# Fitting a minibinder to an Alphabaculovirus XE-like protein

How does a small helical protein grip a surface where greasy, polar and charged groups lie side by side? This site on the XE-like protein from Alphabaculovirus mixes leucines and aromatic rings with hydroxyls, amides, lysines and arginines. Burying hydrocarbon is generally favorable, while burying a polar group is costly unless a partner replaces the water it loses.

Target sequence: MLEMATSNRLLHRGPTSKVLALSVFKKINQRVFDGRLKNVSIIWTTYINIRSSGRTVYNHRTKQCYILLSVRLLNNNQYGCLFGKIIHEMCHAAVYVINKRYRKNHGKPWIKWMQRVYKQNPRARYV

Starting binder, 63 residues: MKEIEKLLEELREEAKKDPHLIPAFKKIRSAVMKVLSDDPDIQKAIIDWLRSIVPFFKLLNGF

Backbone model:
């Protein structure tokens, strides 16, 4: 209890988690998506954490895709949640920017991208 | 102390495998060095944190 509060104040784990999230995004983009997620950015927000810790939005005018991640993912030692949410949202981003399908659901294109992630690294299921 | 050095070396070895992890490793090492002390509670907090990270460096290197 005290140790957890101490490490949060002293270690400033938020900046480390942001850098790690970018590392995850870049590596998976390279390895699973062949680098094709080029107009996709991560945005950290306080607002979407009520029901979900992440969301992908696509701007048709600018062709920019944004992965919105809750800052609550930065506040604990549960890097599995962070890793899993990034993968989940990257697959939505791929449906927007690679498949050019503009429905936000877990349809066949999203499922196929998730399956490709797990084929590349089966251990990713356990996050 | 010795466990902290072991965990940092483990993270460094994983980061050598993948340049994408180098910025995160440097952030982790810097954060640890800023707070490192003889206080057992601080050392335990560092150890717990590093132990929580190591599996995810390894997981990312599995891609």
């Amino acid at each position: 209890m005290l140790e957890m509060a101490t490490s949060n104040r002293l270690l400033h784990r938020g900046p480390t988690s942001k850098v790690l999230a970018l590392s995850v995004f870049k590596k998976i983009n390279q390895r699973v998506f062949d680098g094709r997620l080029k107009n996709v950015s991560i945005i950290w927000t306080t607002y979407i954490n009520i029901r979900s810790s992440g969301r992908t939005v696509y701007n048709h005018r600018t062709k920019q895709c944004y992965i919105l991640l809750s800052v609550r993912l930065l506040n604990n030692n549960q890097y599995g949640c962070l890793f899993g949410k990034i993968i989940h949202e990257m697959c939505h981003a791929a449906v927007y920017v690679i498949n050019k399908r503009y429905r936000k659901n877990h349809g066949k294109p999203w499922i196929k991208w998730m399956q490709r992630v797990y084929k590349q690294n089966p251990r990713a299921r356990y996050v | 102390m010795k466990e902290i050095e072991k965990l940092l070396e483990e993270l460094r070895e994983e980061a050598k495998k993948d340049p994408h992890l180098i910025p995160a490793f440097k952030k982790i090492r810097s954060a640890v060095m800023k707070v490192l002390s003889d206080d057992p509670d601080i050392q335990k907090a560092i150890i717990d944190w590093l132990r929580s990270i190591v599996p995810f460096f390894k997981l990312l290197n599995g891609f």

Every structure here is a model, and every binding effect is predicted from such models rather than measured. Each step mutates the reference, meaning the best binder so far.

## Step 1: Ile28Val + Phe63His

Q: Binder Ile28, in helix 2, touches target Thr16. The binder's terminal Phe63 nestles among target Ile28, Val32, Phe83 and Val117. If we introduce Ile28Val + Phe63His, should we expect improvement?

A: No, expect a steep decline. The variant cannot be placed reliably on the target. A smaller, more polar histidine probably suits that greasy pocket poorly, though Val28 may contribute.

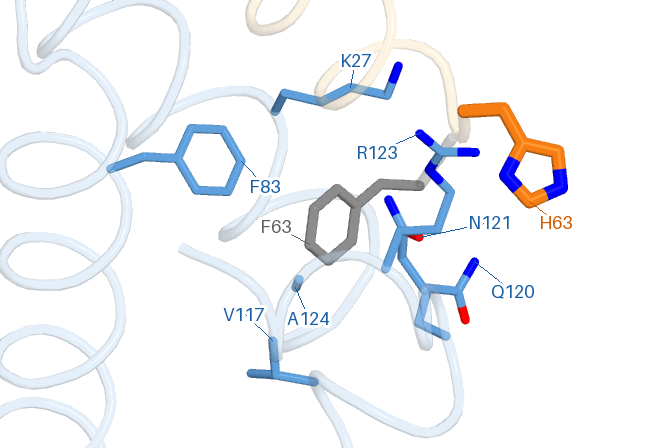
Phe63His overlaid on the reference pose near target Phe83, Val117 and Gln120, with the old side chain gray, the new one orange and target residues blue. Throughout, dashed lines are the polar contacts of just the one model drawn; a bond that most other predictions lack is treated as absent in the text.

## Step 2: Ala31Glu + Phe63Lys

Q: Binder Ala31, in helix 2, grazes target Leu11, while Phe63 fills its pocket. True or false: Ala31Glu + Phe63Lys weakens predicted binding.

A: True, it is predicted to be much weaker, with no dependable bound arrangement. Both mutations bring charge toward hydrocarbon, so either could be responsible.

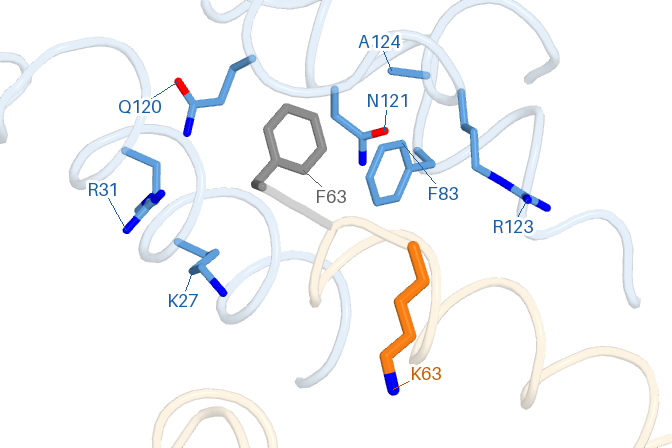
Phe63Lys overlaid on the reference pose near target Lys27, Arg31 and Phe83.

## Step 3: Ala24Lys + Ala31Ile

Q: In helix 2, binder Ala24 rests against target Leu20, and Ala31 just reaches target Leu11. True or false: Ala24Lys + Ala31Ile changes predicted binding very little.

A: False; predicted binding deteriorates sharply, and no convincing complex emerges. Larger side chains may keep this helix from lying close to the target.

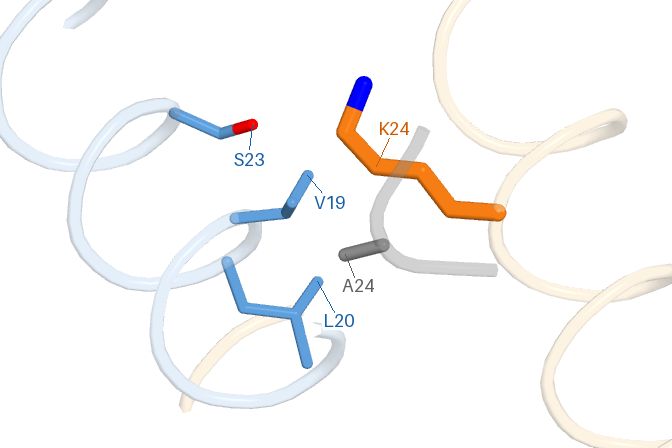
Ala24Lys beside target Val19, Leu20 and Ser23.

## Step 4: Leu59Trp + Leu60Val + Phe63Tyr

Q: Binder Leu59 and Leu60, late in helix 3, join Phe63 around target Phe83. Does Leu59Trp + Leu60Val + Phe63Tyr raise, lower or preserve predicted binding?

A: It lowers predicted binding greatly, leaving the binder's placement uncertain. The cluster stays largely hydrophobic, which suggests that shape matters too.

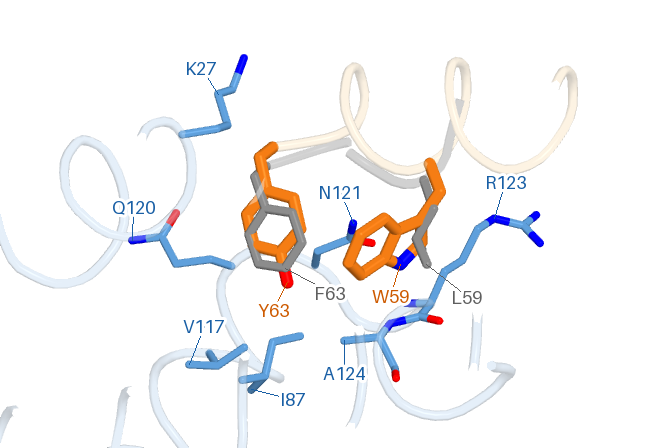
Phe63Tyr and Leu59Trp with target Ile87, Val117, Asn121 and Arg123.

## Step 5: Ala45Gln + Phe57Pro

Q: Along helix 3, binder Ala45 meets target Ser7, and Phe57 meets target Leu20. Should we expect Ala45Gln + Phe57Pro to improve the binder?

A: No, expect a large decline. The model offers no trustworthy contacts, but proline is the likelier cause, since it lacks the backbone hydrogen that a helix uses for bonding.

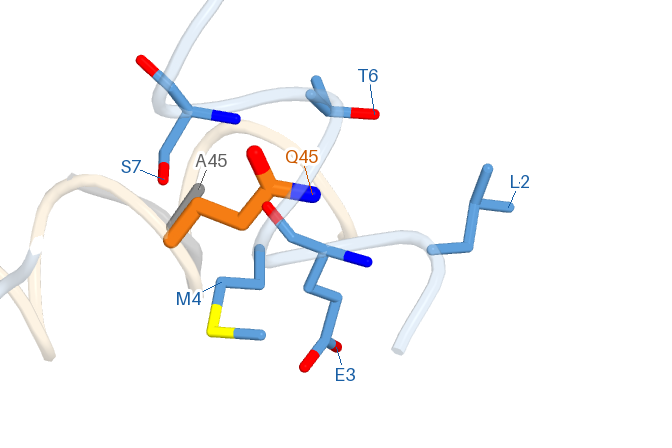
Ala45Gln overlaid on the reference pose near target Glu3, Thr6 and Ser7.

## Step 6: Phe57Met + Leu60Val + Asn61Asp

Q: Binder Phe57 touches target Leu20, Leu60 lies against target Ser23, Val24, Lys27 and Phe83, and binder Asn61 brushes that lysine. True or false: Phe57Met + Leu60Val + Asn61Asp weakens predicted binding.

A: True, it is predicted to weaken. Met57 only skims target Leu20, Val60 loses target Ser23 and Val24, and Asp61 remains peripheral. Looser packing is a plausible cause, and binder Lys44 also loses its salt bridge to target Glu3.

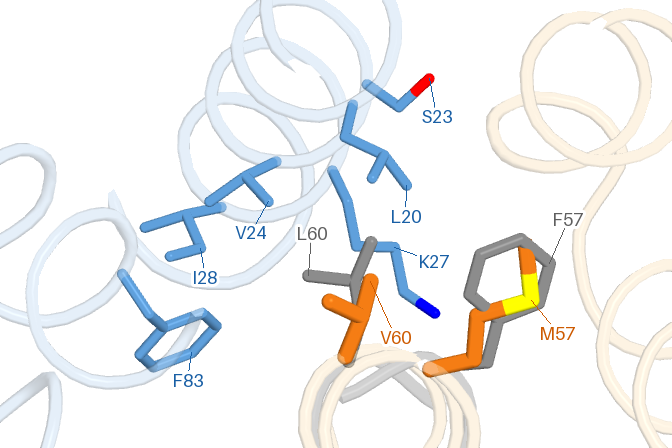
Leu60Val and Phe57Met with target Leu20, Val24, Lys27 and Phe83.

## Step 7: Ala45Glu

Q: Binder Ala45 offers just a methyl group to target Ser7. True or false: Ala45Glu changes predicted binding very little.

A: False; predicted binding improves, and this becomes the reference. Glu45 lies against target Leu11 and forms a salt bridge with target Arg13, which likely explains the gain. Target Glu3 meanwhile loses both its salt bridge with binder Lys44 and its unfavorable closeness to binder Asp48.

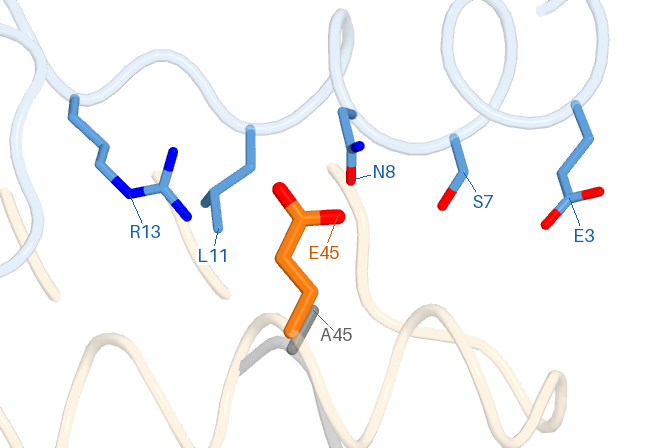
Ala45Glu with target Ser7, Leu11 and Arg13.

## Step 8: Leu21Phe + Val35Arg + Phe63Gln

Q: In helix 2, binder Leu21 skims target Leu20 and Ser23, and binder Val35 covers target Leu10 and Leu11. Phe63 occupies its pocket. Does Leu21Phe + Val35Arg + Phe63Gln raise, lower or preserve predicted binding?

A: It lowers predicted binding severely, and no credible docking remains. Trading hydrophobic contacts for a charge and an amide probably costs too much.

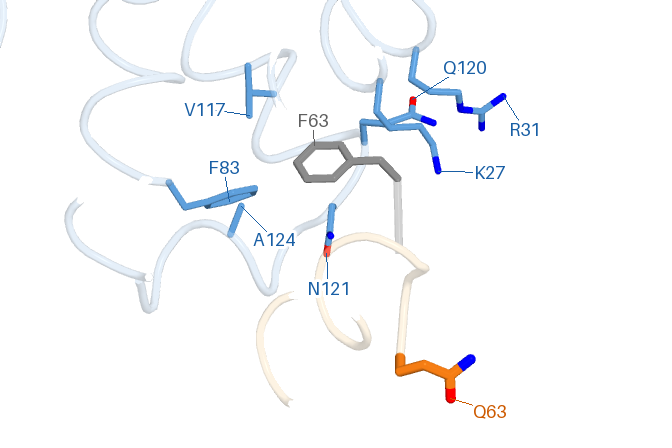
Phe63Gln overlaid on the reference pose near target Arg31, Phe83 and Val117.

## Step 9: His20Asn + Leu59Ile

Q: Binder His20, in helix 2, leans on target Lys26 and Lys27. Binder Leu59 touches target Phe83, Arg123 and Val127. If we introduce His20Asn + Leu59Ile, should we expect improvement?

A: No, expect a large decline. Asn20 hydrogen-bonds to target Gln30 but leaves the lysines, while Ile59 gains target Ala124 but loses Phe83. Both keep their backbone hydrogen bonds, so lost packing is the likelier explanation.

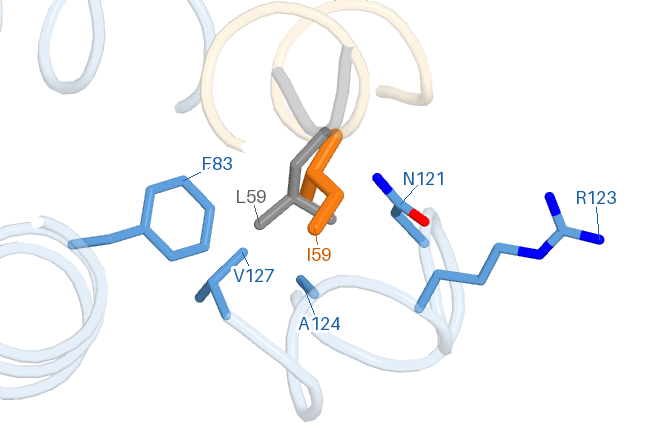
Leu59Ile with target Phe83, Arg123, Ala124 and Val127.

## Step 10: Lys27Asn + Phe56Ile + Leu60Arg

Q: Binder Lys27, in helix 2, lies along target Pro15, Thr16 and Val19. In helix 3, Phe56 meets target Tyr79 and Phe83, and Leu60 meets target Val24 and Lys27. True or false: Lys27Asn + Phe56Ile + Leu60Arg weakens predicted binding.

A: True, it is predicted to be far weaker, and the complex is too uncertain to read. Losing an aromatic ring and putting arginine beside a target lysine could both hurt.

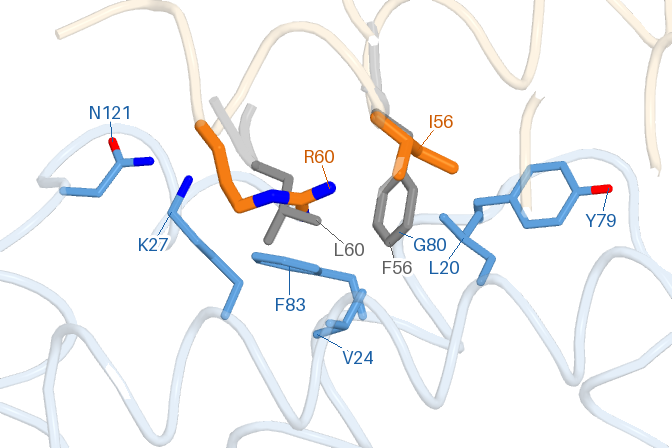
Phe56Ile and Leu60Arg overlaid on the reference pose near target Val24, Lys27, Tyr79 and Phe83.

## Step 11: Ile53Leu + Leu59Phe

Q: In helix 3, binder Ile53 touches target Tyr79, and Leu59 touches target Phe83, Arg123 and Val127. True or false: Ile53Leu + Leu59Phe changes predicted binding very little.

A: False; predicted binding improves, and both mutations enter the reference. Leu53 stays on target Tyr79. Phe59 keeps the leucine's partners and also presses against target Ile87, Asn121 and Ala124. The ring seems to fill this hollow better, although neither mutation is tested alone.

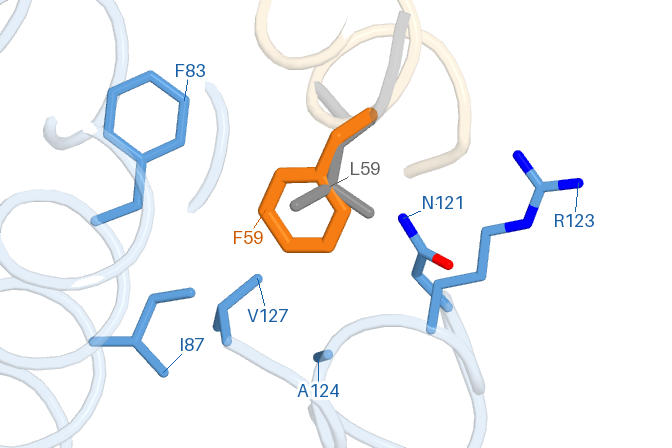
Leu59Phe with target Phe83, Ile87, Ala124 and Val127.

## Step 12: Ala24Leu + Leu53Tyr + Leu60Ile

Q: Binder Ala24 faces target Leu20, Leu53 faces target Tyr79, and Leu60 faces target Val24 and Lys27. Does Ala24Leu + Leu53Tyr + Leu60Ile raise, lower or preserve predicted binding?

A: It lowers predicted binding greatly. Leu24 adds target Thr16 and Val19, and Ile60 adds target Phe83. However, Tyr53 shifts to target Thr16 and Leu20, and binder Trp49 loses its packing and hydrogen bond with target Tyr79. The extra bulk may displace better contacts than it makes.

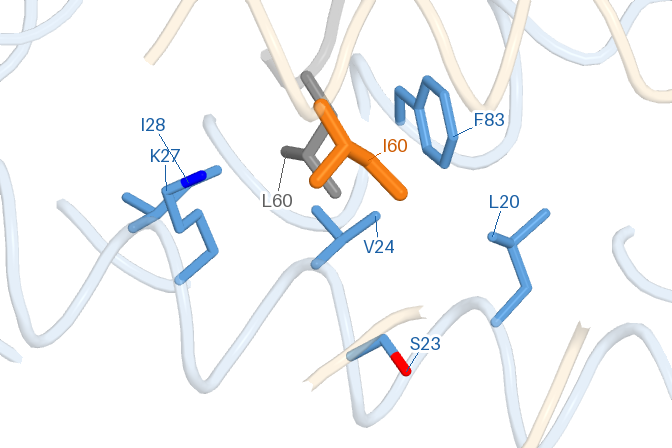
Leu60Ile with target Val24, Lys27 and Phe83.

## Step 13: His20Phe + Lys27Val + Val35Gly

Q: Binder His20 touches target Lys26 and Lys27 and hydrogen-bonds to Gln30. Binder Lys27 spans target Pro15, Thr16 and Val19, and binder Val35 covers target Leu11. Should we expect improvement from His20Phe + Lys27Val + Val35Gly?

A: No, expect a decline. Phe20 trades the Gln30 hydrogen bond for packing, Val27 loses target Pro15, and Gly35 makes no lasting contact. Binder Glu45 and Trp49 also leave target Leu11, so glycine may both uncover that patch and loosen the helix.

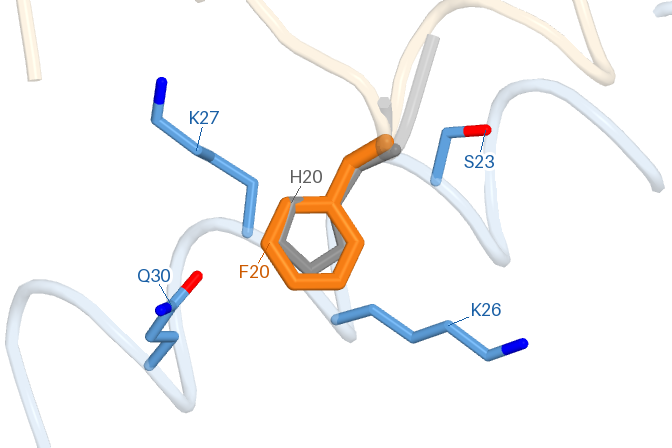
His20Phe with target Ser23, Lys26, Lys27 and Gln30.

## Step 14: Phe56Asn + Phe63Val

Q: Binder Phe56 covers target Tyr79, Gly80 and Phe83, while binder Phe63 reaches target Ile28, Val32 and Val117. True or false: Phe56Asn + Phe63Val weakens predicted binding.

A: True, it is predicted to be much weaker, with no well-defined placement. The smaller replacements probably cannot cover the surface that the rings bury.

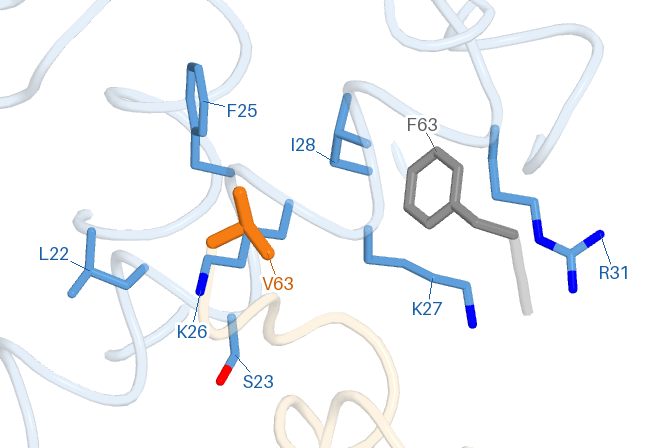
Phe63Val overlaid on the reference pose near target Lys27, Ile28 and Arg31.

## Step 15: Asp18Asn + Ile28Thr

Q: Binder Asp18, in a loop, forms a salt bridge with target Lys27, and binder Ile28 rests on target Thr16. True or false: Asp18Asn + Ile28Thr changes predicted binding very little.

A: False; predicted binding improves, and both mutations carry forward. Asn18 still touches the lysine without the salt bridge, while Thr28 hydrogen-bonds to target Thr16. Binder Phe57 also regains target Leu20. A hydroxyl may suit the target's threonine better than hydrocarbon does, but the gain belongs to the pair.

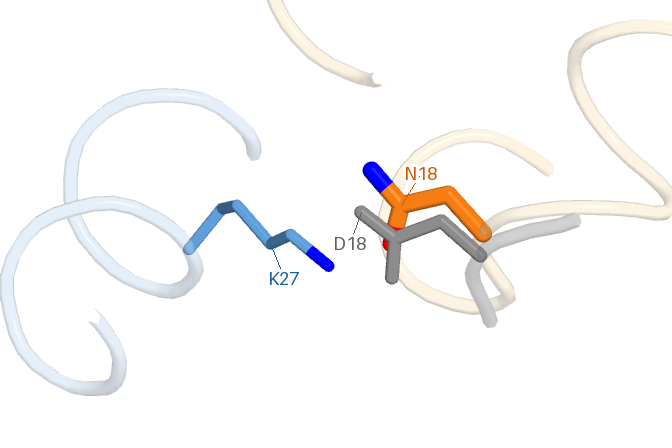
Asp18Asn beside target Lys27.

## Step 16: Phe57Ile + Leu60Ser

Q: Binder Phe57 meets target Leu20, and Leu60 covers target Ser23, Val24 and Lys27. Does Phe57Ile + Leu60Ser raise, lower or preserve predicted binding?

A: It lowers predicted binding. Ile57 keeps target Leu20, but Ser60 hardly reaches the target, and binder Phe63 loses a backbone hydrogen bond to target Arg31. Serine is probably too short and polar for this spot.

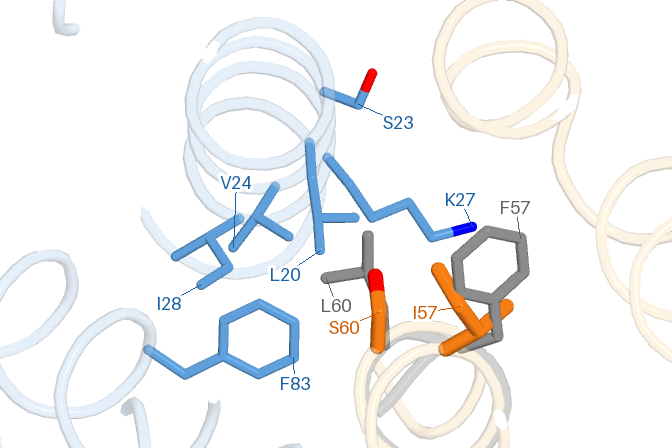
Leu60Ser and Phe57Ile with target Leu20, Ser23, Val24 and Lys27.

## Step 17: His20Phe + Lys27Thr + Gly62Ala

Q: Binder His20 contacts target Ser23, Lys26, Lys27 and Gln30. Binder Lys27 touches target Thr16 and Val19, and Gly62, ending helix 3, grazes target Gln120 and Asn121. If we introduce His20Phe + Lys27Thr + Gly62Ala, should we expect improvement?

A: Yes, improvement is expected, and this becomes the reference. Phe20 lies against target Lys26, Lys27 and Gln30, Thr27 meets target Pro15 and Thr16, and Ala62 stays marginal, perhaps steadying the helix. The contacts do not clearly explain the gain. His20Phe also appears in the decline at step 13, so the accompanying changes evidently matter.

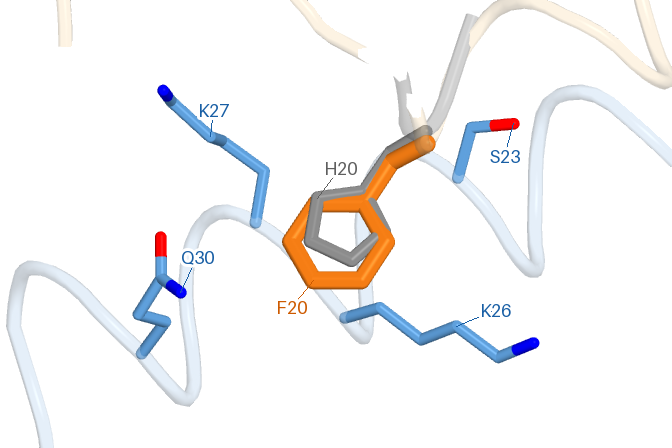
His20Phe among target Ser23, Lys26, Lys27 and Gln30.

## What this target wants from a binder

The best design comes from step 17 and is predicted to bind far better than the start. It carries Asp18Asn + His20Phe + Lys27Thr + Ile28Thr + Ala45Glu + Ile53Leu + Leu59Phe + Gly62Ala.

Final sequence: MKEIEKLLEELREEAKKNPFLIPAFKTTRSAVMKVLSDDPDIQKEIIDWLRSLVPFFKFLNAF

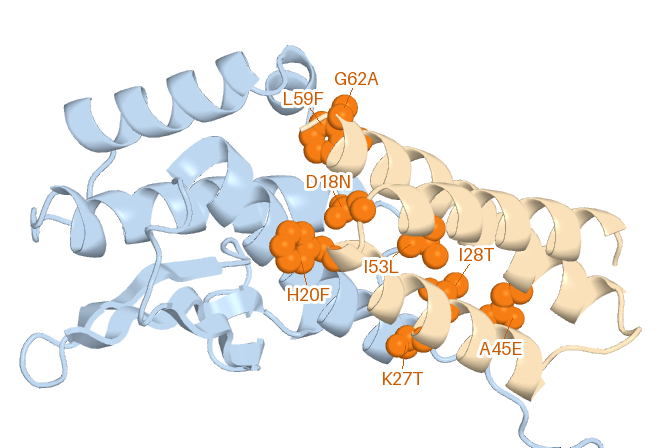
The final complex, with the target pale blue, the binder pale orange and side chains that differ from the start as orange spheres.

The predictions favor a large hydrophobic face along helix 3 and the binder's tail. Trp49, Leu53 and Phe56 gather around target Tyr79, Phe59 and Leu60 meet target Phe83, and Phe63 reaches target Val32 and Val117. Every variant replacing Phe56, Phe57, Leu60 or Phe63 fares worse, though always with other mutations present.

Along helix 2, they favor a small residue at 24, a hydrophobic one at 35, and a hydrogen-bonding threonine at 28 opposite target Thr16. A ring at 20 and threonine at 27 fit the best combination. Glutamate at 45 is the only isolated gain, although the final model keeps its contact with target Leu11 and not its salt bridge to Arg13.

The predictions argue against charged or polar replacements in the hydrophobic cluster, proline or glycine within the contacting helices, and added bulk around binder positions 24 and 53.